Variants of a minibinder against the AbiEii toxin

The target is the nucleotidyl transferase AbiEii toxin of a type IV toxin-antitoxin system from Bacteroidota.

Target sequence: MLYYNTVNHLLRDSLINLLAAKEFSMFRLVGGTALSLQIGHRQSVDIDLFSDIEYGTIDFDVITDYLEVNFQYVYHLSMQPAMGKCYFIGENAAKAIKLDIFYTDTFIQPALVEDTIRMATLEEIIAMKVDVVQRGGRKKDFWDLHALFDSYNMEQMLQLHEIRYPYSHDKELIL

Starting binder sequence: SEERRRARNRFYIMLARLLHDFFSAEEPDEELLRRVREMEEDLAEFLAQHPDDEEIQQRGEEFSRGFPRIMRAYFEPLRAR

Folding the sequences together gives this model.
Amino acid sequence: MLYYNTVNHLLRDSLINLLAAKEFSMFRLVGGTALSLQIGHRQSVDIDLFSDIEYGTIDFDVITDYLEVNFQYVYHLSMQPAMGKCYFIGENAAKAIKLDIFYTDTFIQPALVEDTIRMATLEEIIAMKVDVVQRGGRKKDFWDLHALFDSYNMEQMLQLHEIRYPYSHDKELIL
Amino acid sequence: SEERRRARNRFYIMLARLLHDFFSAEEPDEELLRRVREMEEDLAEFLAQHPDDEEIQQRGEEFSRGFPRIMRAYFEPLRAR
Repeated sequence: MLYYNTVNHLLRDSLINLLAAKEFSMFRLVGGTALSLQIGHRQSVDIDLFSDIEYGTIDFDVITDYLEVNFQYVYHLSMQPAMGKCYFIGENAAKAIKLDIFYTDTFIQPALVEDTIRMATLEEIIAMKVDVVQRGGRKKDFWDLHALFDSYNMEQMLQLHEIRYPYSHDKELIL
Repeated sequence: SEERRRARNRFYIMLARLLHDFFSAEEPDEELLRRVREMEEDLAEFLAQHPDDEEIQQRGEEFSRGFPRIMRAYFEPLRAR
């Protein structure tokens, strides 16, 4: 069961549209929206679509063209690097959502698919959020991890992080 | 080589993480500036670990040179007076 009350109608409709398109078949939903849909702990307003496909194989022109055909309003910087792009999509500038499309590290688990939505598993999200927090993190990132403490303790979270990021794990940060 | 290809992929994924952290910020505050400086230090360290890889060196320099322009272009419409 997904908690659709954590997202607005534009986000839900956009997400279903994008993940049904073959142009987006290599992506899965990650981040706070993937978490909020799964556990219902807070509102979430962005779409993060990540792929662990080899760098250089995402065709961002195809993605941009798809968005411009399927949304009334599309904004993006013309000078974005090729490792990821940030878009604003929707009806107009006042009724838009942020869409981030990025390469990421190899996923440690298969995608969870529910209601046709491909998502990162909770354990994958934990690993990614621990990594974000180690680089500083935002208050919502700490809230997200805190919401999972009933199901996962700190040691489990750090183990998940090490599995996804074996070369960047810093034992001194654990202490 | 396979080792060199893996190093280049890790490099681009590191840059992707840095860029996404930036786009996840709502405004450029002191904490964001601190994170940017730490990210630049990590990039410099990575470049130092791969001194003979011309692609990593060239792309790392291009990213460092272009990043301030990307920051300005992203935040300027949001902070326009």

All structures and effects described here come from computational prediction, not from measurement.

The A16W variant is predicted to bind far more weakly than its parent, the starting design. A16, in binder helix 1, lies against target M83, and with tryptophan there the binder cannot be placed reliably on the target. The bulky ring probably does not fit where a methyl group does. A16 is kept.

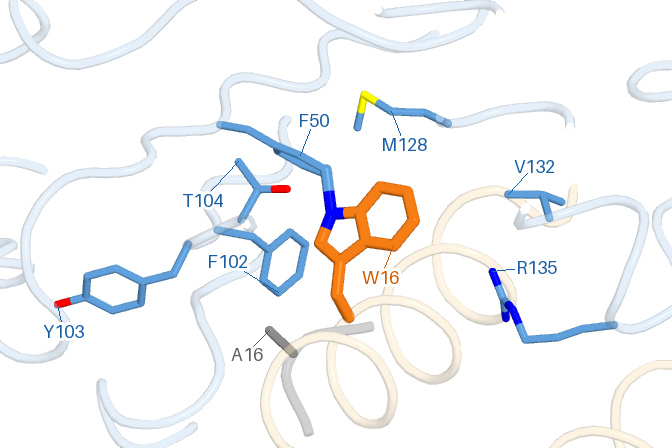
A16W near target F50, F102 and Y103, with the old side chain in gray, the new one in orange and target residues in blue. Throughout, dashed lines are the polar contacts of just the one model drawn; the description keeps to bonds found in a majority of the models.

Y74T seems to hurt predicted binding. Y74, in binder helix 3, rests against target C86, whereas threonine makes no consistent contact. The short, branched side chain may both lack reach and suit the helix less well. The parent is unchanged.

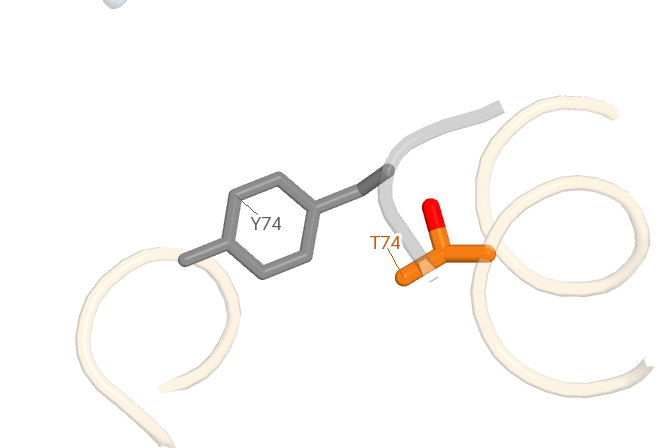
Y74T, with the old binder laid onto the new pose and no target residue close enough to be drawn.

For R35H, the prediction is worse than for the parent. R35, in binder helix 2, only grazes target R135, G136 and G137. Histidine leans on target R135 and hydrogen bonds to its backbone, an apparent gain that does not explain the decline. Arginine stays.

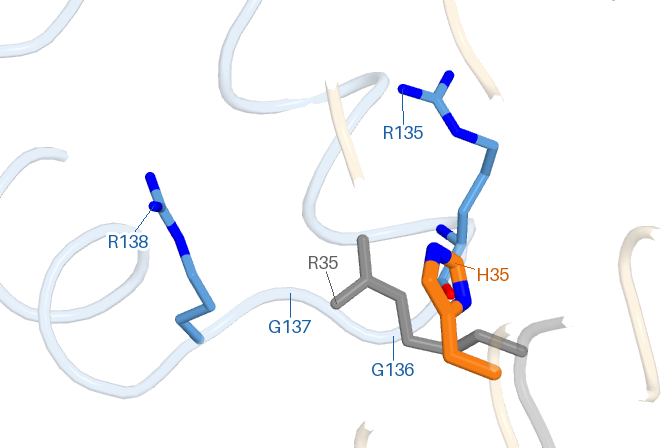
R35H beside target R135, G136, G137 and R138.

The I13E variant is expected to bind much more weakly than the parent. I13, in binder helix 1, nestles against target Y103, T104 and D105, and glutamate leaves no dependable model of the complex. Burying a negative charge next to target D105 is a likely cause. The mutation is dropped.

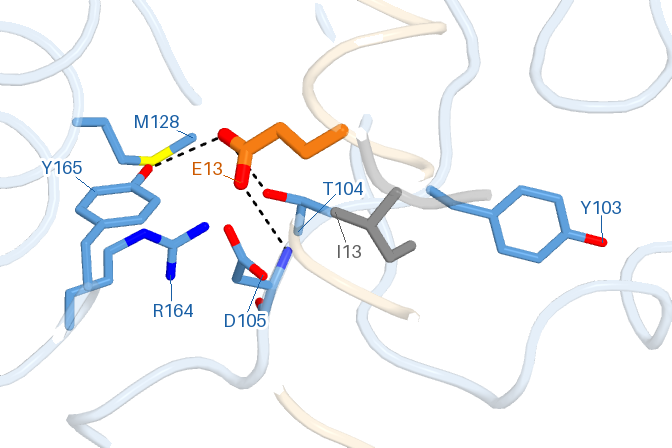
I13E with target Y103, T104, D105 and Y165.

F23T appears to weaken modelled binding. F23, in binder helix 1, touches target Q80, C86 and F102, and its backbone hydrogen bonds to target K98. Threonine retains only the contacts with target C86 and K98, suggesting that it covers too little of this largely nonpolar patch. F23 is retained.

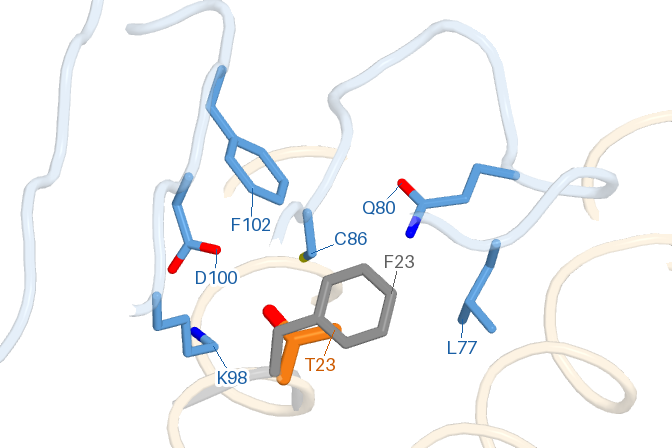
F23T among target Q80, C86, K98 and F102.

For Y12F with Y74R, the prediction is essentially unchanged. In binder helix 1, F12 lies against target Y55 as tyrosine does, while R74 gives up target C86. Binder R59 gains contact with target Y55, but binder N9 loses its hydrogen bond to that residue. Arginine may be tolerated better than threonine at position 74, or Y12F may offset its cost. Neither mutation is adopted.

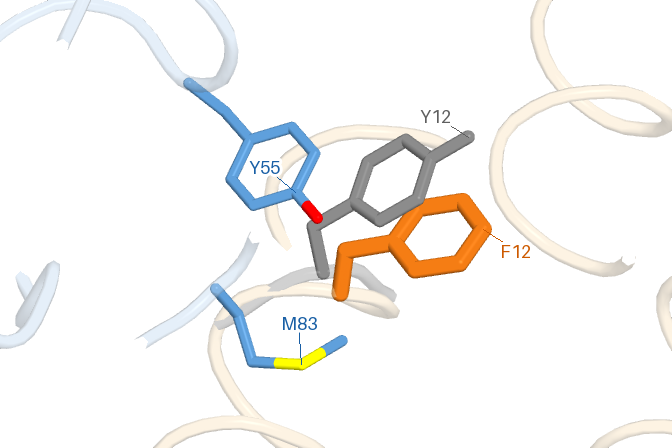
Y12F next to target Y55 and M83.

The P77F variant is predicted to bind far more strongly than the parent. P77, in binder helix 3, scarcely reaches target Y75, whereas phenylalanine settles against both Y75 and F88 on the target's strands. The gain may come from this aromatic contact, from relieving the helix of a proline, or from both. This variant becomes the parent.

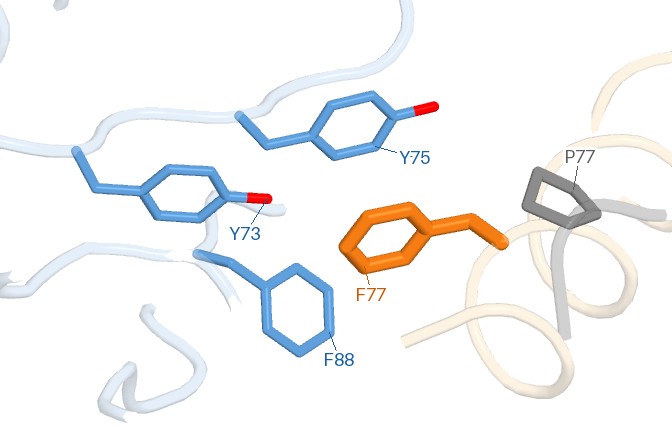
P77F with target Y73, Y75 and F88.

L19F with R81H seems to hurt predicted binding severely. L19, in binder helix 1, meets target P81, M83 and F102; phenylalanine loses P81, and binder F63 and I70 lose their contacts with target M83 and P81, respectively. At the binder's C terminus, H81 keeps the arginine's contact with target F88 and adds target Y75, A93 and a hydrogen bond to Y73. Crowding at position 19 is plausible, although the mutations are not tested separately. Both are discarded.

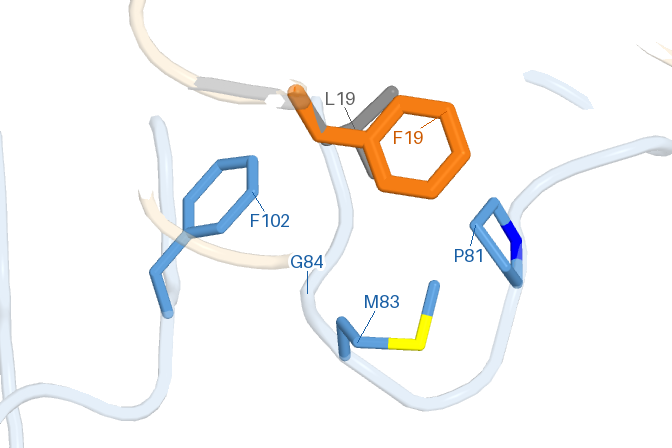
L19F among target P81, M83, G84 and F102.

For F23I, the prediction shows no clear difference. Isoleucine loses target L77 but preserves contact with target C86 and F102 and the backbone hydrogen bond to target K98. Set beside F23T, this suggests that a sizeable hydrophobic side chain suffices, with or without a ring. The parent keeps F23.

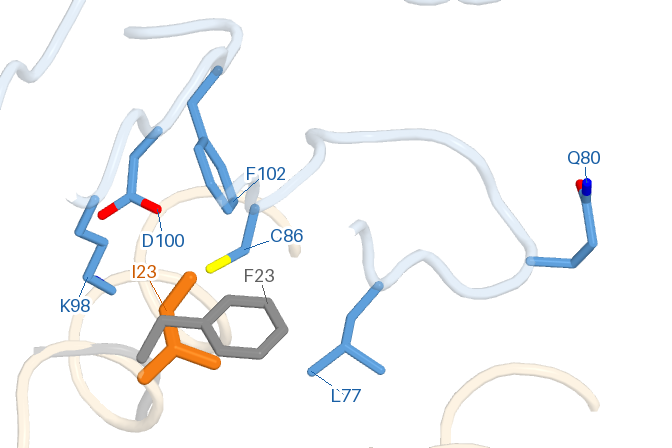
F23I among target L77, C86, K98 and F102.

The variant carrying D21L and S24N, both in helix 1, is expected to bind about as strongly as the parent. Leucine gives up the salt bridge from binder D21 to target R135, which pairs with binder D42 instead, perhaps in compensation. N24 keeps the serine's backbone hydrogen bond to target R138, though it no longer rests against that residue. Neither mutation is carried forward.

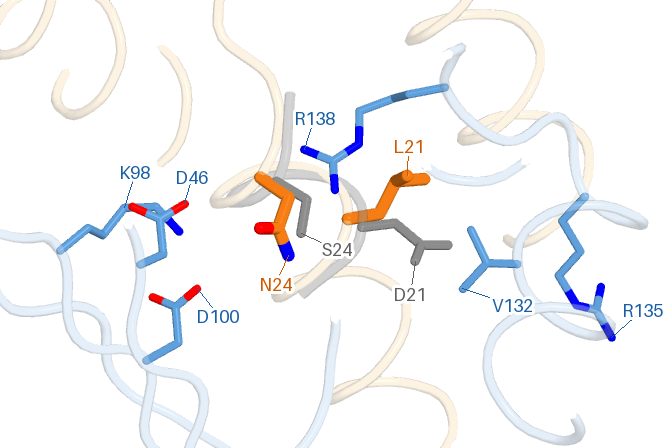
S24N and D21L near target K98, V132, R135 and R138.

E45F with F77N seems to matter little for modelled binding. In binder helix 2, F45 reaches target I174, where glutamate has no lasting contact. N77 holds target Y75 but loses F88, while binder R81 gains hydrogen bonds to target Y73 and the A93 backbone. The new contacts may make up for the lost ring, or much of the benefit at position 77 may lie in the absence of proline. The parent stands.

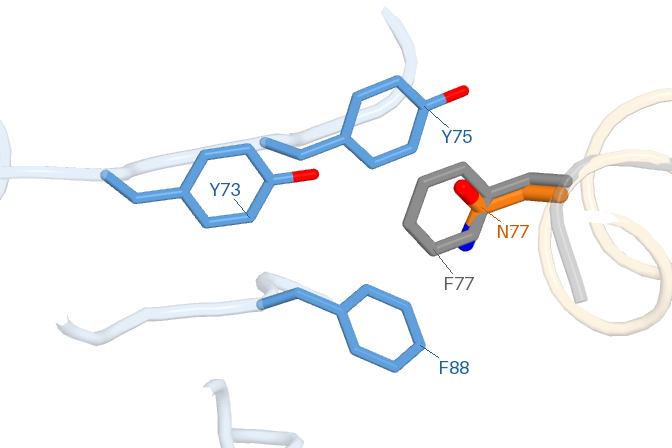
F77N with target Y73, Y75 and F88.

For D21F with R59A, the prediction is better than for the parent. F21 trades the salt bridge to target R135 for glancing contact with target R135 and G136. Position 59, in binder helix 3, has no stable target contact before or after. Binder M39 now meets target R135, binder R10 forms a salt bridge with target D105, and binder R17 leans on target Y165 instead of R135. This rearrangement may explain the gain, but neither mutation can be credited alone. Both enter the new parent.

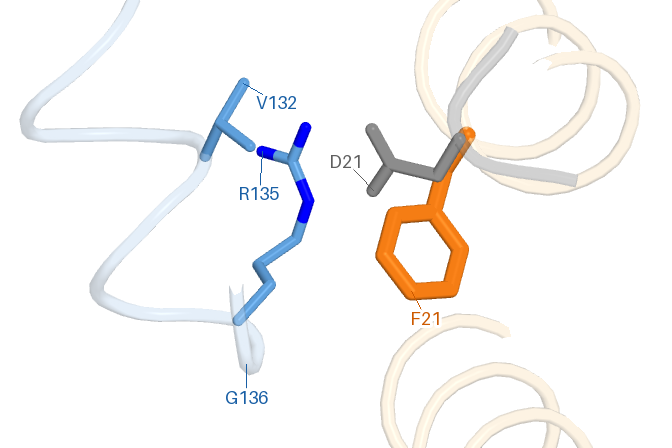
D21F beside target V132, R135 and G136.

The variant with N9V and H20Y, both in helix 1, is predicted to bind far more weakly than the parent. Valine cannot make the asparagine's hydrogen bond to the backbone of target Y55. H20 hydrogen bonds to target D48 and D100 while lying against target F50 and F102; tyrosine keeps these partners except D100. Either loss of a polar contact could be responsible. N9 and H20 remain.

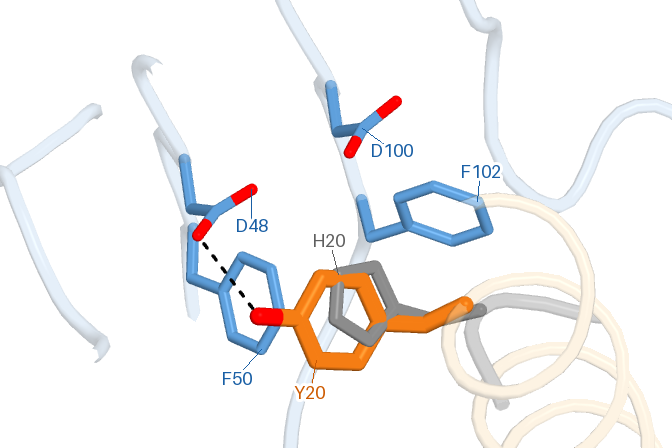
H20Y among target D48, F50, D100 and F102.

I70A with F77W appears to weaken computed binding greatly. I70, in binder helix 3, sits against target M79 and P81, whereas alanine merely brushes target L77 and S78. W77 retains target Y75 and F88 and adds a hydrogen bond to target Y73, but binder N9 and H20 lose their hydrogen bonds to target Y55 and D100, respectively. A gap at position 70 or extra bulk at 77 may shift the binder. Neither mutation is kept.

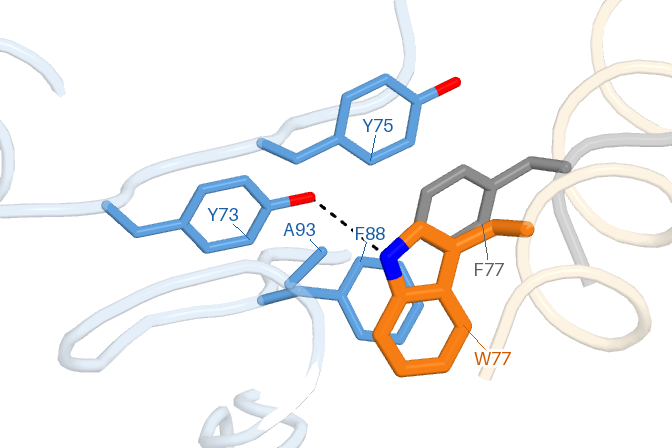
F77W with target Y73, Y75, F88 and A93.

For F21Y, the prediction is about level with the parent. Where phenylalanine skims target R135 and G136, tyrosine hydrogen bonds to the G136 backbone and lies against target R138. Its own backbone also bonds to target R138 as that of binder S24 lets go, so gains and losses may cancel. F21 stays.

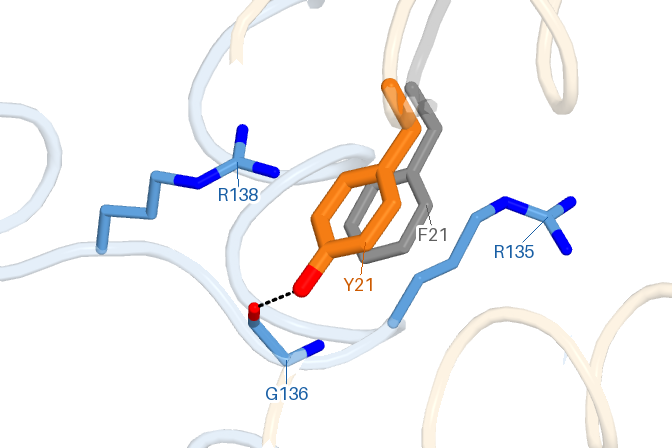
F21Y beside target R135, G136 and R138.

The best design of the series carries D21F, R59A and P77F and is predicted to bind far more strongly than the starting binder.

Final binder sequence: SEERRRARNRFYIMLARLLHFFFSAEEPDEELLRRVREMEEDLAEFLAQHPDDEEIQQAGEEFSRGFPRIMRAYFEFLRAR

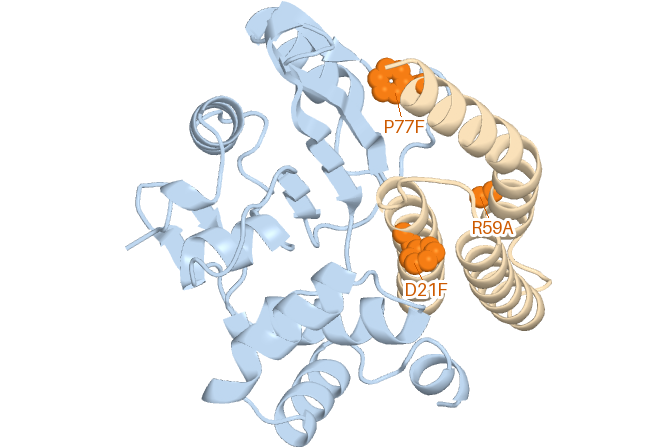
The final complex, with the target in pale blue, the binder in pale orange and side chains that differ from the start as orange spheres.

The predictions favor an interface carried by binder helix 1: a small residue at 16 against target M83, isoleucine at 13 against target Y103 to D105, and phenylalanine or isoleucine at 23 over target C86 and F102. On evidence from paired mutations only, they also favor keeping binder L19 and I70 against the target loop around P81, binder H20 between target D48 and D100, and binder N9 at the backbone of target Y55. An aromatic residue at 21, near target R135, does well together with alanine at 59. In helix 3, phenylalanine at 77 suits target Y75 and F88 and tyrosine at 74 suits target C86, although neither ring is shown to be essential. The binder residues to avoid are tryptophan at 16, glutamate at 13, threonine at 23 or 74, histidine at 35 and proline at 77.